# Editing a nanobody against glutathione S-transferase A

The starting design is a nanobody modelled on a largely helical surface of its target, the C-terminal domain of guinea pig glutathione S-transferase A.

Target: DTKERLLIDMYTEGMTDLYELFFKVILAPPEEKDAAKSLIKDRAKNRFLPAFEKVLKSHGQGYLVGNKLSKADILLTELLYMVEEFDASLLANFTLLQALKTRVSNLPNVKKFLQPGSQRKPF

Starting design: QLQLVESGGGLVQAGGSLRLSCTASGSLAYMGWFRQGPGKEREFVAVIDVRRDKAYYVDSVKGRFTISRDNAKNTLYLQMNSLKSEDTAVYYCAAMNTLFNLEYAYWGKGTRVTVSS

Structure prediction before any mutation:
């Protein structure tokens, strides 16, 4: 469906901004790491996580688009694991995102790829 | 267990070029190069997000180094141009599914690059 594909692409693009900040932290010189970490915390807590929580709340469904699994849900779940590994407290107030992360992670074909330390190929 | 084998290191004069290769038995979400200079901690140099086919570089190598992949050969490359003495290090190929918990990363044994002035 063309409209659903556009939403999937839009949400995936929105995730890119946070991915970029994670790479910035990892690649920053030691003296800049604290500032880079603070930027991630601010952007995740005040912009990224609320935006996607609001998407789930707006339709009340378990997936971002079309009430069915799409690549946007898988990529968001991976990003939520990265957020959790960075600072687990950031997810505390985002219950719909936590539910999505759990739901996607427990799918039979996805579960093996999302656990830390697993060997997996890119989707 | 994923296996990574680096090659291509050596001695080169400042301003010169080297191409490092890493033959891998598979891939993970992120593939990259780290380096460890004398008396320093191991640090990121360049990383590819395999799924998004996007490369990221530490600022000190931007414009001089290029990371790339040959999927048919399961090979990761680091083209290093305009080399400086500060690039002297052991370079390690790495594969990982996360960026913040390197306990789960797979590492090669490293290849030494020495840049003389």
């Amino acid at each position: 469906d063309t409209k659903e594909r556009l939403l999937i692409d839009m949400y995936t693009e929105g995730m890119t901004d946070l991915y970029e900040l994670f790479f910035k932290v990892i690649l920053a010189p030691p003296e800049e790491k604290d500032a880079a970490k603070s930027l991630i915390k601010d952007r995740a807590k005040n912009r990224f996580l609320p935006a996607f929580e609001k998407v789930l709340k707006s339709h009340g469904q378990g997936y971002l688009v079309g009430n069915k699994l799409s690549k946007a849900d898988i990529l968001l779940t991976e990003l939520l694991y990265m957020v959790e590994e960075f600072d687990a407290s950031l997810l505390a107030n985002f219950t719909l995102l936590q539910a999505l992360k759990t739901r996607v992670s427990n799918l039979p074909n996805v579960k093996k790829f999302l656990q830390p330390g697993s060997q997996r190929k890119p989707f | 267990q994923l296996q990574l084998v680096e090659s291509g290191g050596g001695l080169v004069q400042a301003g010169g070029s080297l191409r490092l290769s890493c033959t891998a038995s598979g891939s993970l979400a992120y593939m990259g190069w780290f380096r460890q200079g004398p008396g320093k901690e191991r640090e990121f140099v360049a990383v590819i997000d395999v799924r998004r086919d996007k490369a990221y570089y530490v600022d000190s190598v931007k414009g001089r180094f290029t990371i790339s992949r040959d999927n048919a050969k399961n090979t990761l490359y680091l083209q290093m141009n305009s080399l400086k003495s500060e690039d002297t290090a052991v370079y390690y190929c790495a594969a990982m599914n996360t960026l913040f918990n390197l306990e789960y990363a797979y590492w090669g044994k490293g290849t030494r690059v020495t840049v003389s002035s």

Binder Y30, F44, V47, L99 and F100 cover a hydrophobic patch formed by target F22, F23, I26, L27, M82 and F86. Binder R51 pairs with target E78, while binder K54 and Y56 engage target E20.

All structures and outcomes are computed, and none is confirmed by experiment. Numbering is sequential along each chain, not by an antibody scheme, and residues are the binder's unless labelled as the target's.

## 1. N97->P and T98->G

Judged against the starting design, this mutant's predicted hold is firmer. Position 97 trades a hydrogen bond to the target S118 backbone for packing against target G117, and G98 only grazes target E85. The binder shifts, and the L99 and F100 backbones now hydrogen-bond to that glutamate, possibly because the reshaped loop brings them within reach. Both edits enter the working design.

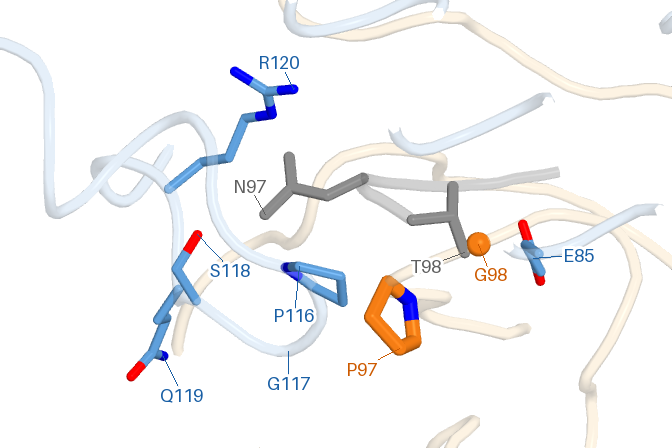
N97->P and T98->G near target E85, G117 and S118, with old side chains gray, new ones orange and target residues blue. Here and below, any dashes link polar atoms that lie close in one sampled model; the discussion ignores those that don't recur across predictions.

## 2. R52->G and Y56->F

With these edits, interaction is predicted to be disfavoured. Glycine gives up packing against target Y19. F56 still lies against target E20 and F23 but lacks the hydroxyl that bonded to the glutamate. Either loss could matter, and neither edit is kept.

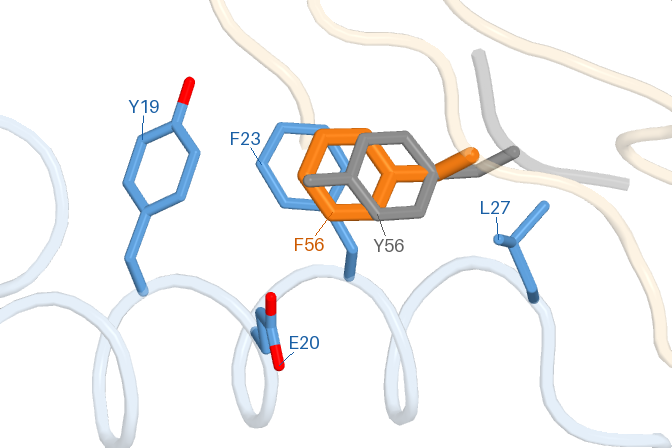
Y56->F beside target Y19, E20, F23 and L27.

## 3. Y56->M and L99->K

The modelled complex is likely much looser than with the working design. No reliable pose emerges to explain why. Plausibly, methionine forfeits the hydrogen bond to target E20, while lysine brings charge to where leucine met the nonpolar target F23 and I26.

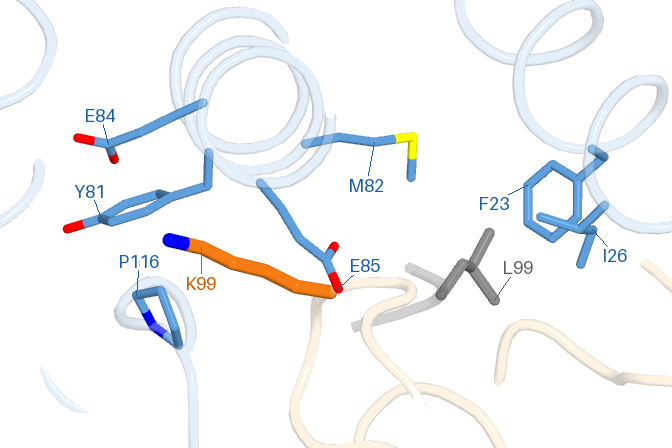
L99->K overlaid on the earlier pose, near target F23, I26 and E85.

## 4. A29->N and R52->H

Modelling suggests that the binder gains affinity. In a shifted pose, H52 retains arginine's packing against target Y19 and adds a hydrogen bond to target E78, a dual role suited to a polar ring. N29 only brushes target Q115 to G117, though its contribution cannot be separated. Both edits are carried forward.

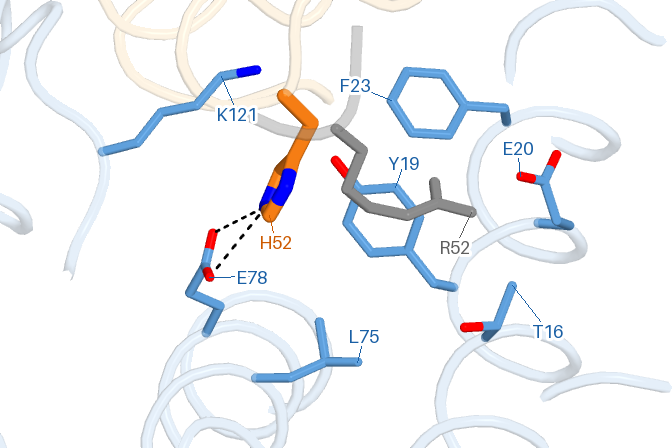
R52->H near target Y19, L75 and E78.

## 5. S27->L and Y30->G

The predicted effect on binding is a large reduction, and the binder's placement is uncertain. S27 had little contact, whereas Y30 rested on target F23, so losing the ring is the likelier cause.

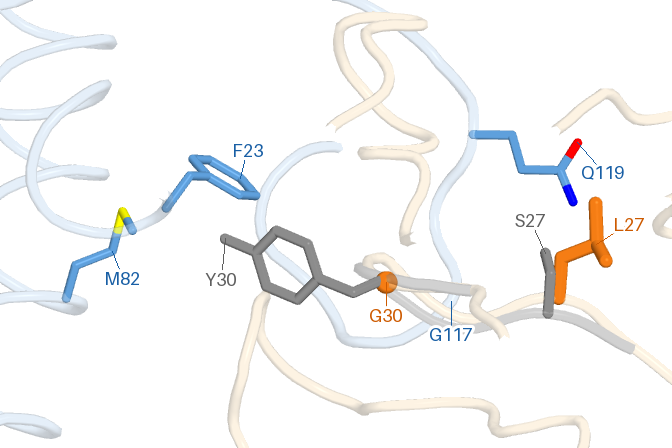
S27->L and Y30->G overlaid on the earlier pose, with target F23, M82, G117 and Q119.

## 6. Y56->L and L99->Y

Against the working design, the predicted hold is much looser, with no dependable structure. Leucine cannot hydrogen-bond to target E20 as Y56 did, and tyrosine may be too bulky for the space beside target F23 and I26.

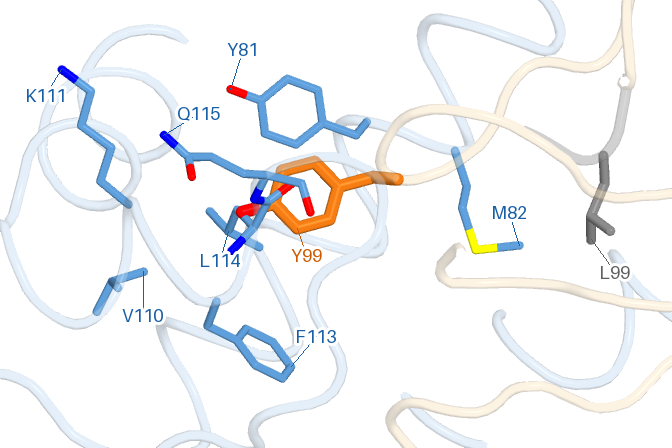
L99->Y overlaid on the earlier pose, near target Y81, M82 and F113.

## 7. V47->G and F100->S

Interaction is expected to be strongly disfavoured. G47 loses valine's contact with target F23. S100 gives up packing against target F22, I26 and F86, along with its backbone bond to target E85, and the binder moves. Stripping nonpolar surface from the hydrophobic patch probably explains the decline.

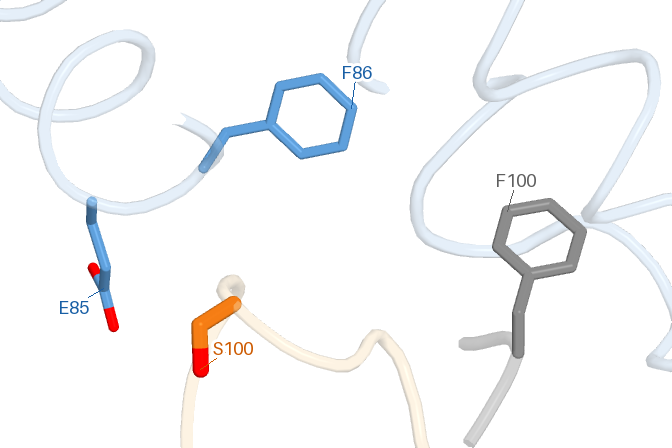
F100->S near target E85 and F86, with the old binder overlaid on the new pose.

## 8. H52->Y and Y56->N

The computed complex is likely looser. Y52 preserves histidine's contacts and adds target L75, but the shorter N56 loses target E20 and keeps only target F23. The contacts point to position 56, without isolating it.

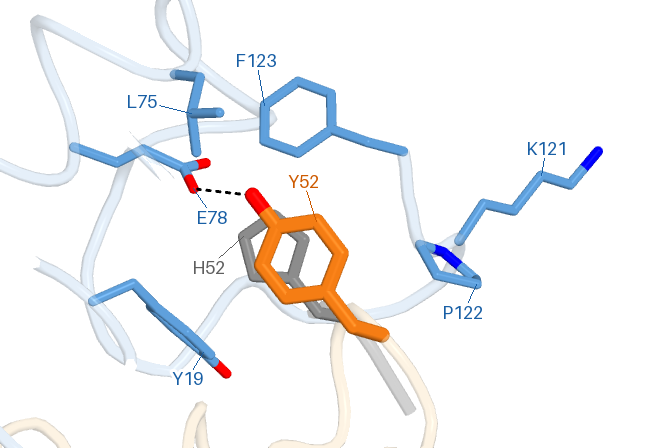
H52->Y beside target Y19, L75 and E78.

## 9. N29->M and N101->M

Modelling suggests a large loss of affinity. Position 29 remains marginal. M101 still touches target E85, but the pose shifts and the backbone bonds from positions 99 and 101 to that glutamate disappear. Packing alone seems a poor substitute for them.

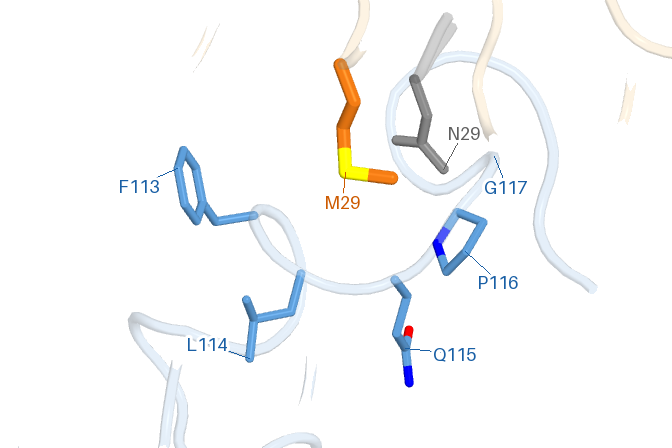
N29->M beside target F113 to G117.

## 10. Y56->D and N101->Y

The computed effect is a sharp reduction in binding. D56 loses the hydrogen bond to target E20 and may repel it, since both are acidic. Y101 bonds to the target E85 backbone, replacing the bond from its own backbone. In the altered pose, H52 also leaves target Y19.

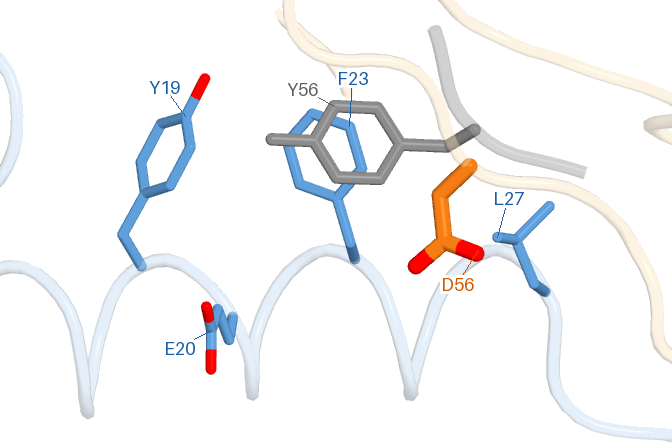
Y56->D near target E20, F23 and L27.

## 11. H52->G and G98->T

This mutant's predicted hold is far looser, and its pose is unresolved. Glycine removes the ring that met target Y19 and E78, while restoring threonine may disturb the loop around target E85.

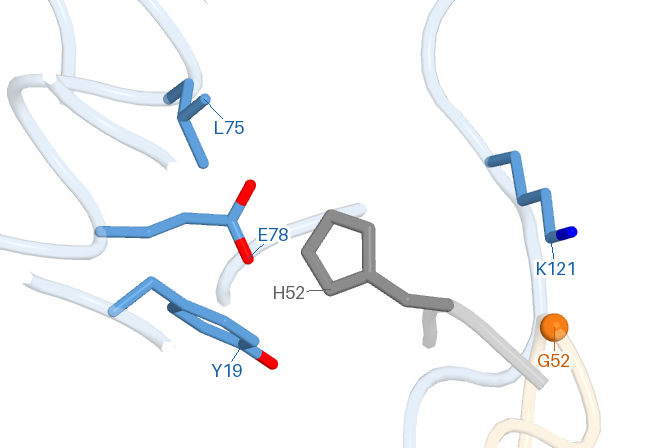
H52->G overlaid on the earlier pose, with target Y19, L75 and E78.

## 12. H52->R and N101->R

Interaction is predicted to be heavily disfavoured, even though R52 forms a salt bridge with target E78 and a hydrogen bond with target Y19. Position 101 loses its backbone bond to target E85, and R51 now lies near the similarly charged target R120. These costs may outweigh the new bonds.

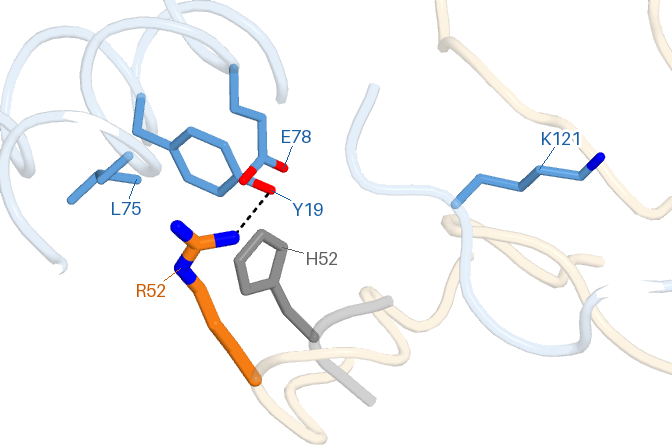
H52->R beside target Y19, E78 and K121.

## 13. Y56->A and G98->A

The modelled complex is likely far looser. A56 no longer reaches target E20. A98, like glycine, scarcely meets target E85, but the binder shifts and the L99 and F100 backbones lose their bonds to it. Even a methyl group at position 98 may upset this loop.

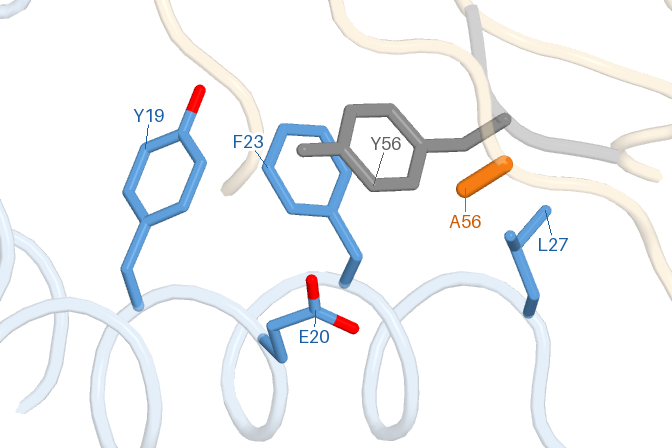
Y56->A near target Y19, E20 and F23.

## 14. Y30->R and R51->G

Modelling suggests that the binder loses much of its affinity, and yields no trustworthy pose. Glycine cannot supply the salt bridge to target E78, and arginine places charge where a ring met target F23. Both are plausible causes.

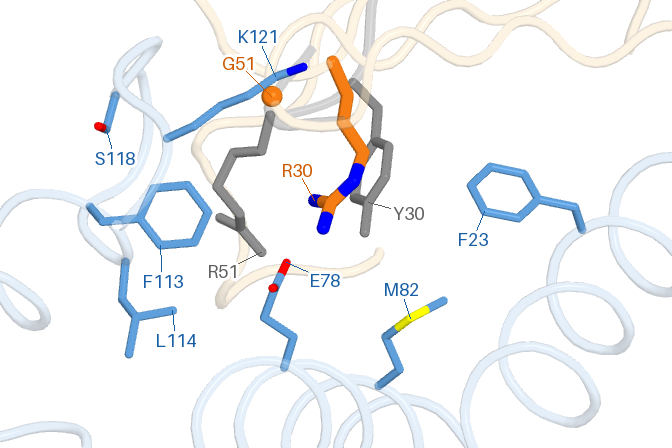
Y30->R and R51->G overlaid on the earlier pose, with target F23, E78 and F113.

## 15. S27->H and V47->F

The expected effect on binding is a large reduction. H27 stays peripheral, while F47 reaches target L27 as well as target F23. However, D49 loses its hydrogen bond to target Y19, and H52 its packing there, suggesting that the larger ring displaces neighbouring contacts.

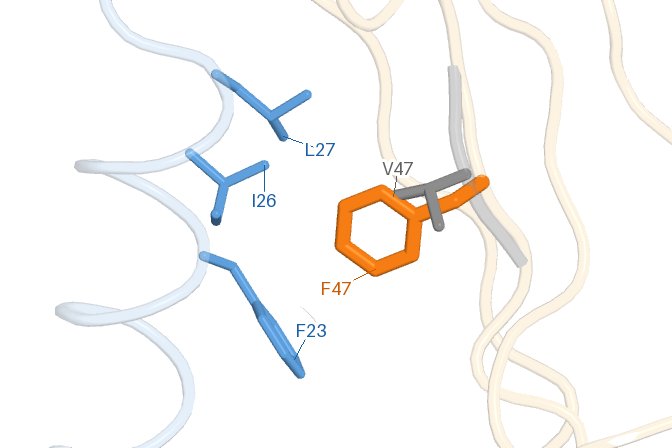
V47->F beside target F23, I26 and L27.

## 16. Y30->F and Y104->K

Compared with the working design, the predicted hold is firmer. F30 keeps target F23 and adds target M82, a nonpolar setting that may favour losing the hydroxyl. S27 and N29 gain hydrogen bonds to the backbones of target R120 and P116, respectively. Position 104 makes no consistent contact before or after, though an indirect effect is possible. Both edits are retained.

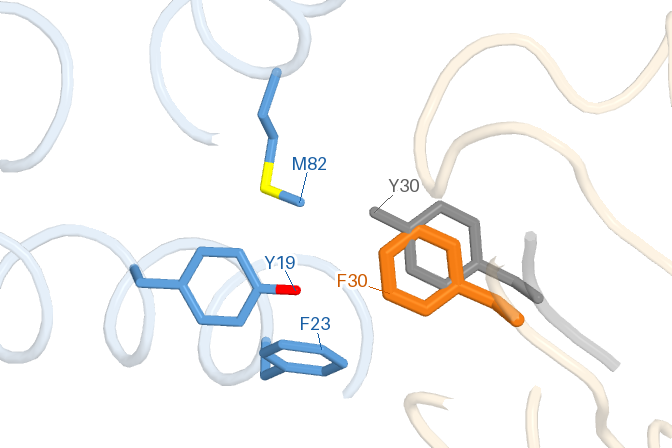
Y30->F near target Y19, F23 and M82.

## 17. R51->K and L99->F

Interaction is expected to be disfavoured. K51 reproduces most of arginine's contacts, including the salt bridge to target E78. F99 adds target F22 but loses its backbone bond to target E85, and F30 parts from target M82. Crowding at position 99 is a reasonable inference.

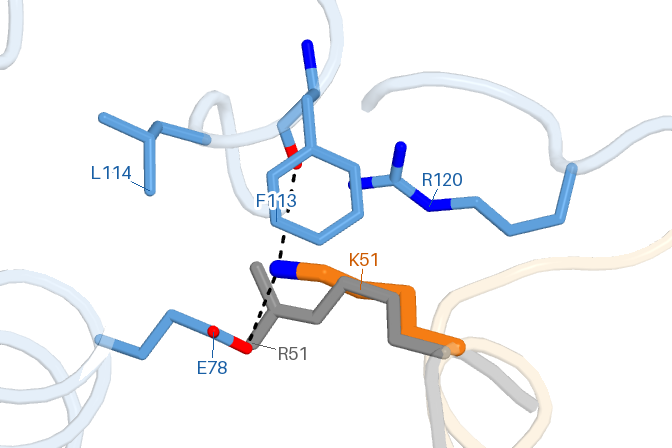
R51->K beside target E78, F113 and R120.

## 18. L28->Y and D49->I

The computed complex is likely much looser than with the working design. Position 28 moves from target Q119 to target R120 and P122, while I49 keeps its packing but cannot hydrogen-bond to target Y19. As the pose shifts, S27 and N29 lose bonds to the target loop, which new packing apparently fails to offset.

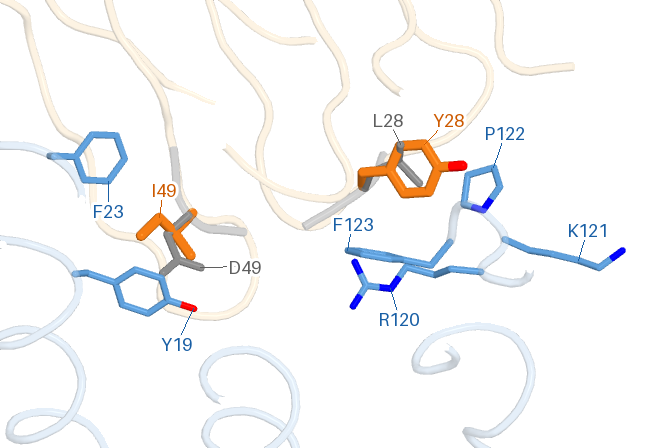
L28->Y and D49->I near target Y19, F23, R120 and P122, with the old binder overlaid on the new pose.

## The final design and what the target favours

The best design is mutant 16, which carries A29->N, Y30->F, R52->H, N97->P, T98->G and Y104->K. It is predicted to bind far better than the start, with a confidently modelled interface.

Final design: QLQLVESGGGLVQAGGSLRLSCTASGSLNFMGWFRQGPGKEREFVAVIDVRHDKAYYVDSVKGRFTISRDNAKNTLYLQMNSLKSEDTAVYYCAAMPGLFNLEKAYWGKGTRVTVSS

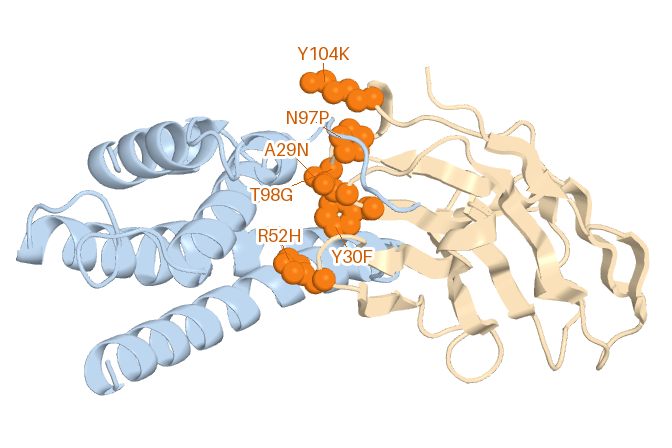
The final complex, with the target pale blue, the binder pale orange and side chains that differ from the start as orange spheres.

Because edits come in pairs, preferences at single positions are inferences. Over the hydrophobic patch around target F23, I26 and M82, the predictions favour closely fitted nonpolar side chains: phenylalanine at 30 and 100, valine at 47 and leucine at 99.

Around that patch, they favour a partner for each of three target glutamates. Target E20 takes the Y56 hydroxyl, and every mutant replacing that tyrosine fares worse. Target E78 takes a positive charge at 51 and a polar ring at 52. Target E85 takes the backbone of residues 99 to 101, apparently helped by P97, G98 and N101. Further hydrogen bonds link D49 to target Y19, and S27 and N29 to the target's terminal loop.

The predictions disfavour shrinking or charging the hydrophobic contacts, adding bulk at 47, 98 or 99, and trading well-placed hydrogen bonds for extra packing.